The target is a DUF3135 domain-containing protein from Cellvibrio.

Target sequence: MVPSNKQDPPEGLNKAGALAPHTSEQWLRLCDDFANLDGQCALLCELLTHLSRRDTPLEPAGQHGIDMLVSQLREGSRAFKQQLYKMRAD

Starting minibinder sequence: MKLASIKKLRKQFESFANGLGRLMRLFIVLLLDSGKDPEEALEEFAEVVKGREEQIEEIRERIEAMLEEEEEEEE

The predicted pose of the binder on its target:
């Protein structure tokens, strides 16, 4: 007997099922969700870098591999955010 | 045009998520090598992995929903 909006679409939807501007709201939520994930990813990158610099250093090839993985992940995050913000601004 | 852009966004996200998965697998190797109690290290890592996998899946579902809506509008 709880009047909740659990199954009903929001009021104000037009015939096309589009709420103007529901697309902007979806993009905002996606931006927020990714920002949270990216923040956790950045933390893991910092922890990995810290662990790789402890008293038992990796061989040069191993250290290079870790640096490349972290760099590739940061570039991937930047690329996704650039595309996301571009689409939100449109 | 929006459909193509959302498909590109999905590909970029999956590339990022794959990279994050590789990072997390490397992370557990370094944790076990750090002298930390293996049982505690695995428990901590499992929570980290689970949390990230849940975030990834939520974003994936959101992108898929946007794709489905855009495909219907193009017809």
């Amino acid at each position: 007997m709880v009047p909740s909006n659990k199954q009903d679409p929001p009021e104000g939807l037009n015939k096309a099922g589009a709420l103007a501007p529901h697309t902007s709201e979806q993009w905002l939520r996606l931006c927020d969700d990714f920002a949270n994930l990216d923040g956790q990813c950045a933390l893991l990158c910092e922890l990995l870098t810290h662990l790789s610099r402890r008293d038992t250093p990796l061989e040069p090839a191993g250290q290079h591999g870790i640096d490349m993985l972290v760099s590739q992940l940061r570039e991937g995050s930047r690329a996704f955010k650039q595309q996301l913000y571009k689409m939100r601004a449109d | 045009m929006k459909l193509a852009s959302i498909k590109k966004l999905r590909k970029q996200f999956e590339s990022f998520a794959n990279g994050l998965g590789r990072l997390m697998r490397l992370f557990i190797v370094l944790l076990l090598d750090s002298g930390k109690d293996p049982e505690e290290a695995l428990e901590e890592f499992a929570e980290v992995v689970k949390g990230r996998e849940e975030q990834i899946e939520e974003i994936r579902e959101r992108i898929e929903a946007m794709l489905e809506e855009e495909e219907e509008e193009e017809e």

Every structure and outcome described here is computed, and none is measured.

Round 1 makes the replacements S5M, F16M and L26Y in the binder, and predicted affinity falls. M5 keeps serine's contact with target M87. M16 reaches target G76 but gives up L37 and C41, which the phenyl ring covered, while position 26 moves from target L48 to L69. Lost hydrophobic packing may contribute, though no single replacement can be blamed. The starting design remains the incumbent, the best so far.

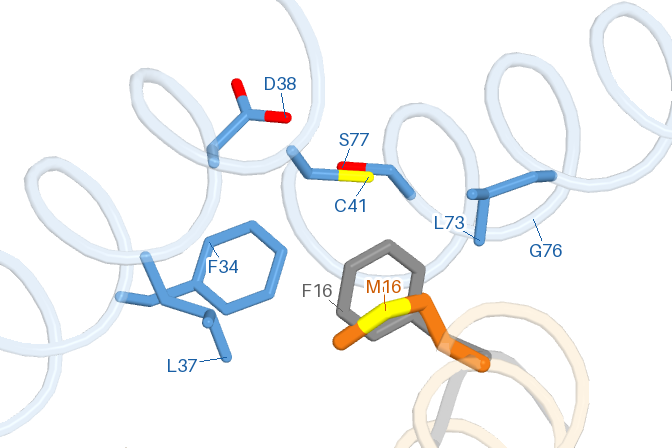
F16M, with the old side chain gray, the new one orange, and target residues including F34, L37, C41 and L73 blue. In every panel, a dashed line is a polar contact in that particular model; the text follows the consensus of the predictions, so the two can differ.

Round 2 tries S5E, Q12L and E73A, and the modelled interaction gets stronger. E5 still rests against target M87 and adds hydrogen bonds to Q83. Where Q12 met only target Q83, L12 also covers A79 and F80, a nonpolar patch suited to leucine. Binder position 73 makes no lasting contact in either form. Both the hydrogen bonds and the wider packing could account for the gain. All three replacements are carried forward.

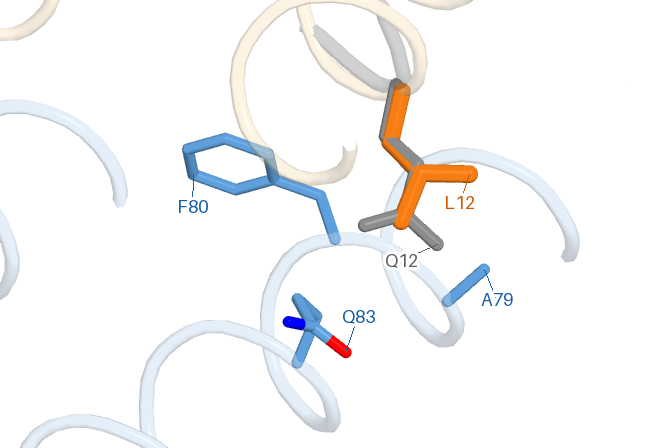
Q12L beside target A79, F80 and Q83.

With F16Y and L31K, round 3 leaves predicted affinity about level. Y16 preserves the ring's packing and adds a hydrogen bond to target D38, while K31 only grazes target L51, which leucine sat against. A gain and a loss may cancel, or both may be unimportant. The incumbent stays.

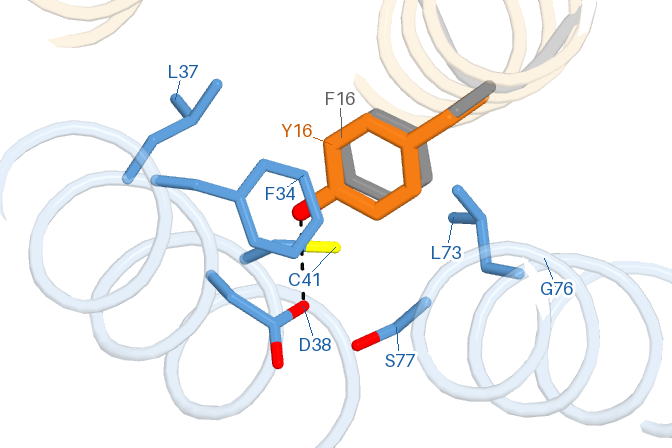
F16Y among target F34, L37, D38, C41 and L73.

Round 4 introduces K11S and G19L, and the modelled interaction hardly changes. Binder position 11 stays clear of the target. L19 lies against target L69, Q72 and L73, a surface that glycine scarcely reached. The added packing brings no evident benefit, and neither replacement is kept.

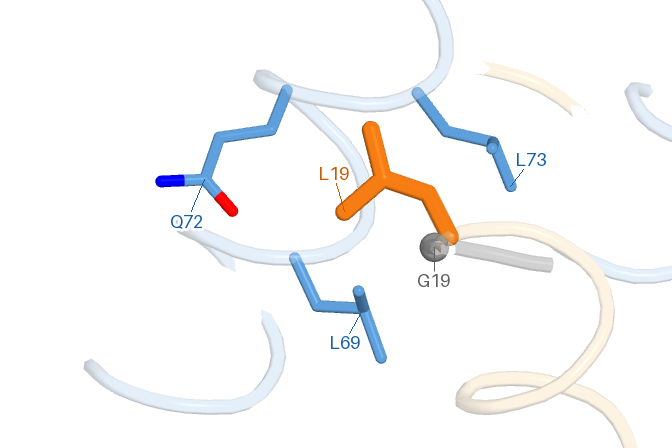
G19L facing target L69, Q72 and L73.

Round 5 pairs R62Q with M66A, and predicted affinity holds steady. R62 forms a salt bridge with target D33 but also sits near the positive charge of target R29. Neutral glutamine removes that repulsion and hydrogen-bonds to D33 instead, plausibly an even trade. A66 retains target W27 while letting go of Q26 and L30. The incumbent is unchanged.

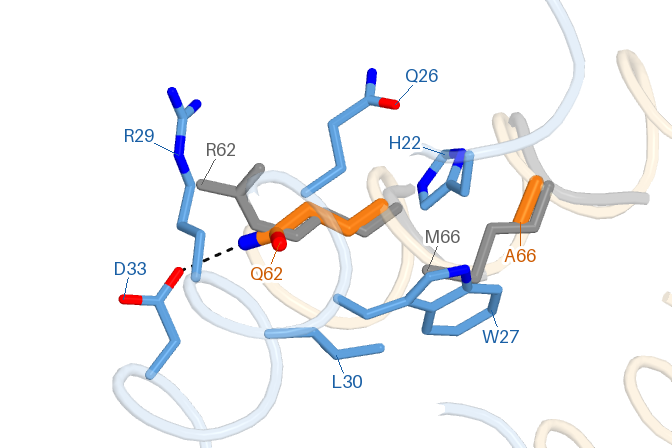
R62Q and M66A near target Q26, W27, R29, L30 and D33.

In round 6, M24K and L30Y make the modelled interaction weaker. Binder Y30 extends its packing from target L48 to L51 and S52, and forms hydrogen bonds with target L51, S52 and T56. Meanwhile, target L44 loses contact with binder positions 24, 48 and 52. Putting a charge where methionine met a leucine may be costly, or tyrosine may fit less well than its contacts suggest. Both replacements are dropped.

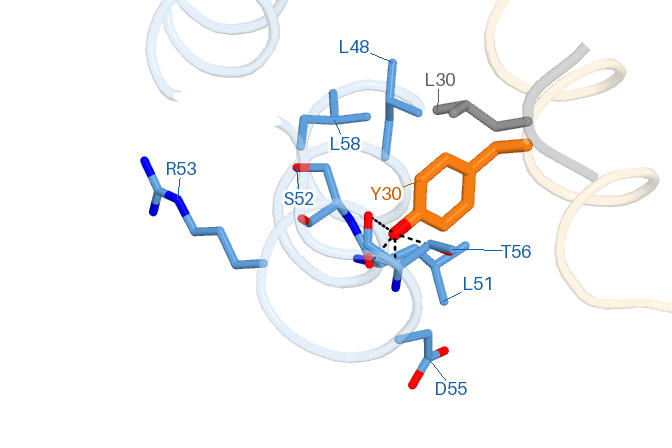
Binder L30Y alongside target L48, L51, S52 and T56.

Round 7 combines L9E, L20A and F45V, and predicted affinity falls sharply. L9 was nestled among target F80, Q83, L84 and M87, but the binder now docks differently, with E9 merely brushing target L51. A20 loses leucine's packing against target L37 and C41, and V45 loses a faint contact with target L44. Burying a carboxylate among nonpolar side chains is expensive, so L9E is a likely cause, although the smaller side chains may also contribute. The incumbent stands.

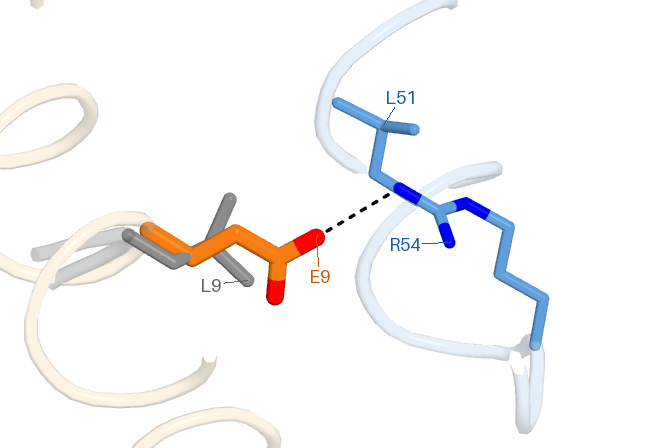
L9E near target L51 and R54, with the old binder superimposed on the new pose.

Round 8 tests L23A and R62Q, with little effect on predicted affinity. L23 spanned target L44, C45, L48 and L73, whereas alanine meets only L69. Q62 trades the salt bridge for hydrogen bonds to target D33 and the backbone of target L30. Binder M24, V48 and R52 leave target L44 as binder F27 moves onto it, which may compensate. Neither replacement is adopted.

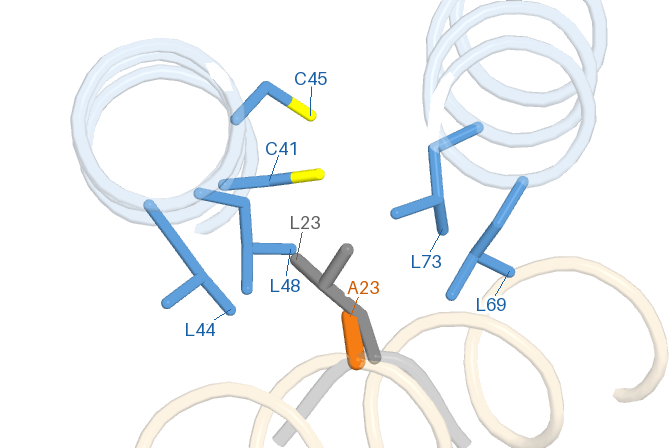
L23A with target L44, C45, L48, L69 and L73.

Round 9 takes L23A and R62Q together with S34N, and the modelled interaction is again about as strong as the incumbent's. This time A23 touches target L44, and Q62 repeats its hydrogen bonds. N34 settles against D55 in a target loop, where serine only skimmed T56. Despite its broad contacts, binder L23 appears dispensable in these combinations. The incumbent carries on.

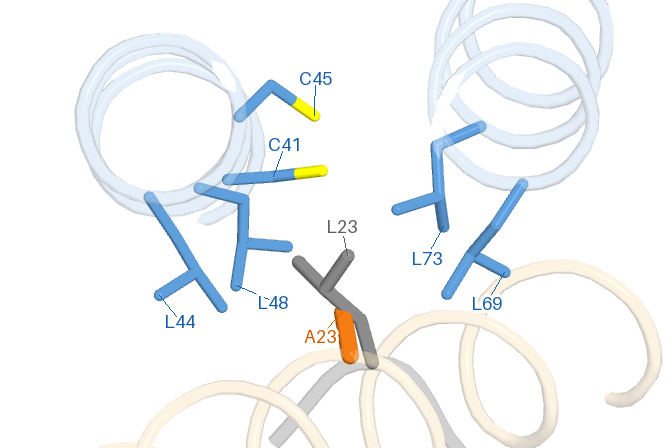
L23A amid target C41, L44, C45, L48 and L73.

Round 10 brings F27V and E70Q, and predicted affinity rises. F27 lay against target L47 and L48, and the smaller valine keeps only L48. Nearby, binder L30 leaves target L48 and picks up S52. Binder position 70 has no stable contact before or after. The contacts do not explain the gain; an easier fit for valine and an effect of the removed charge are both conjecture. This design becomes the incumbent, with both replacements retained.

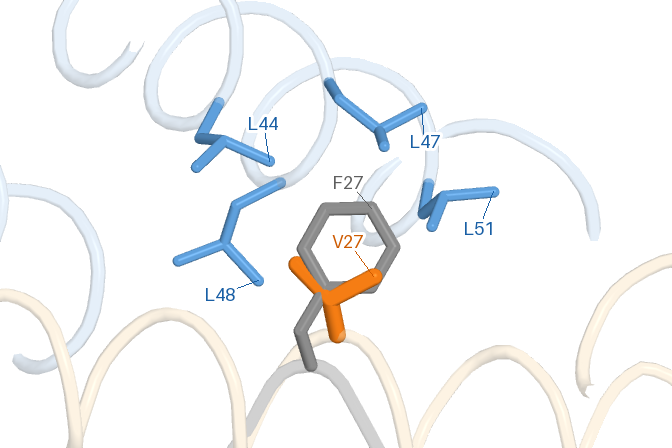
F27V opposite target L44, L47, L48 and L51.

Under L12F, S34Y and I63W in round 11, the modelled interaction gets much weaker. F12 keeps target F80 but exchanges A79 and Q83 for G76. Y34 moves from the edge of the target loop onto L51, and W63 adds target L30 to its contact with F80. Binder E5 loses its hydrogen bonds to target Q83 and its salt bridge with K86. The added bulk may push that end of the helix out of place, but the three rings are not tested separately. All are discarded.

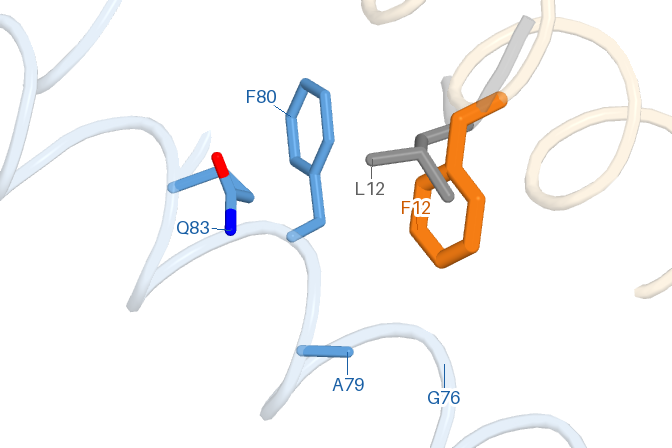
L12F next to target G76, A79, F80 and Q83.

Round 12 applies L23A and R62Q to the current incumbent, and predicted affinity is essentially unmoved. Of leucine's partners, A23 retains only target L44. Q62 gives up a hydrogen bond to target Q26 and the salt bridge, but escapes the repulsion from target R29 and hydrogen-bonds to target D33 and L30. The pair seems tolerated in this setting too, and is not kept.

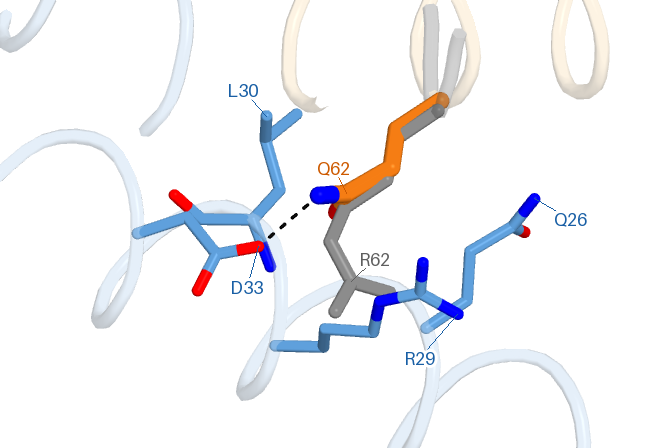
R62Q with target Q26, R29, L30 and D33.

Round 13 makes F16M and R52P, which weaken the modelled interaction. M16 gains target G76 but loses L37, C41 and L73, and neighboring binder residues F13 and L20 slip off target F34 and L37, respectively. P52 keeps arginine's contacts with target Q40 and L44, yet proline lacks the backbone NH that a helix uses for hydrogen bonding. Either replacement could be responsible, and the incumbent remains.

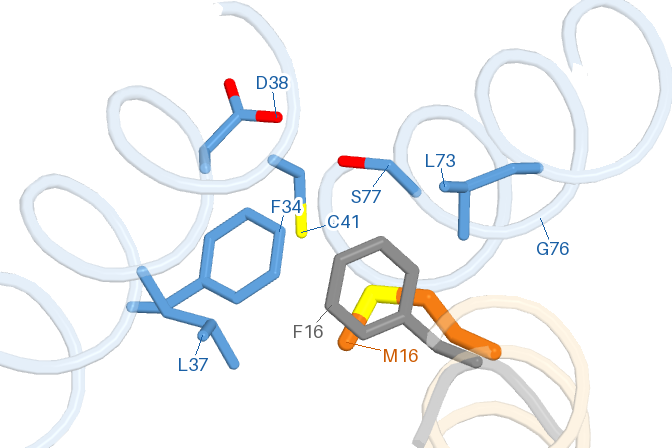
F16M surrounded by target F34, L37, C41, L73, G76 and S77.

In round 14, N18S and G51I make no appreciable difference to predicted affinity. Neither binder position engages the target steadily before or after, which probably explains the result. Elsewhere, binder Q55 gains a hydrogen bond to target N36, and binder V48 parts from target L44. Nothing is carried forward.

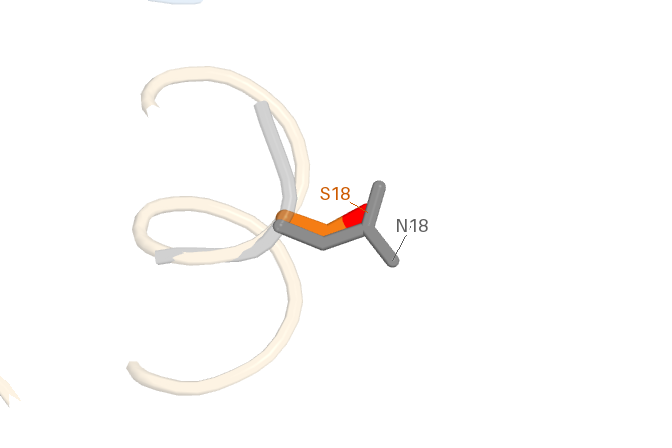
N18S, with no target residue near enough to show.

Round 15 tries K8P and L30K, and the modelled interaction stays much the same. P8 still touches target Q83. Binder K30 keeps leucine's contacts with target L51 and S52, perhaps through the hydrocarbon part of its side chain. Binder E5 loses a hydrogen bond to target Q83 and its salt bridge with K86, and approaches the like-charged target D90, so those particular bonds may not be essential. The incumbent is retained.

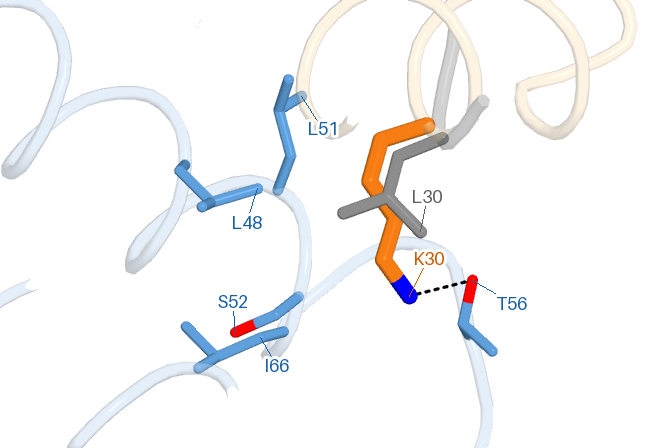
Binder L30K near target L48, L51, S52 and T56.

Round 16 joins F16L, G19L and R62Q, leaving predicted affinity roughly where it was. L16 keeps target F34, L73 and S77 and adds G76, but loses L37 and C41. L19 again covers target L69, Q72 and L73, and Q62 makes its familiar hydrogen bonds. Methionine at binder position 16 also lost target L37 and C41, so that loss alone does not account for the earlier declines. Leucine may suit the site better, or L19 may compensate. The incumbent keeps its place.

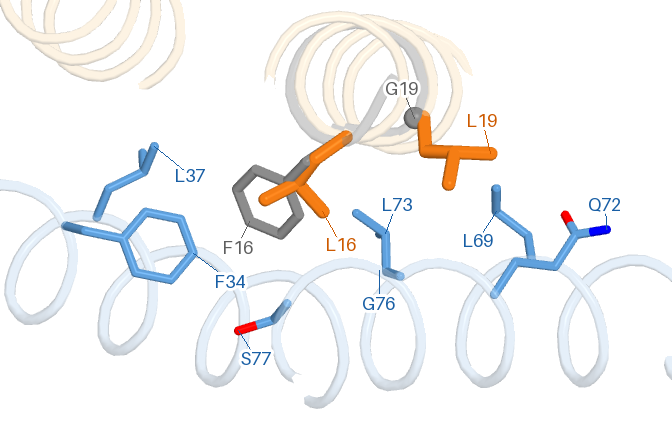
F16L and G19L with target F34, L37, L69, Q72 and L73.

The best design overall comes from round 10. It carries S5E, Q12L, F27V, E70Q and E73A, has higher predicted affinity than the start, and its interface is modelled with confidence.

Final sequence: MKLAEIKKLRKLFESFANGLGRLMRLVIVLLLDSGKDPEEALEEFAEVVKGREEQIEEIRERIEAMLEEQEEAEE

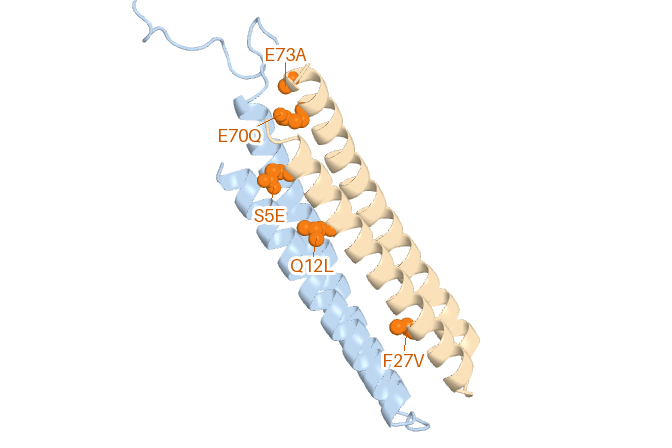
The whole final complex, with the target pale blue, the binder pale orange and the side chains that differ from the start as orange spheres.

Against this target, the predictions favor a hydrophobic stripe along the binder's first helix. Binder L9 and L12 cover the patch around target F80, while binder F13, F16 and L20 cover target F34, L37 and C41. Position 16 suits phenylalanine and, in the combinations tried, accepts tyrosine or leucine. The favored design also has glutamate at position 5, within reach of target Q83 and K86, and a compact valine at 27 against target L48. Like L12, each arrived with other replacements, so their individual value is uncertain.

The second helix adds nonpolar support through binder I56, I59 and I63, and either arginine or glutamine at 62 can partner target D33. Binder positions 23 and 66 appear to tolerate alanine, and added bulk at 19 or 51 shows no clear benefit.

The predictions most strongly disfavor a charge at binder position 9 combined with smaller side chains at 20 and 45, and large aromatic rings placed together at 12, 34 and 63. They also lean against designs with methionine at 16, whether it comes with proline at 52 or with methionine at 5 and tyrosine at 26, and against lysine at 24 paired with tyrosine at 30.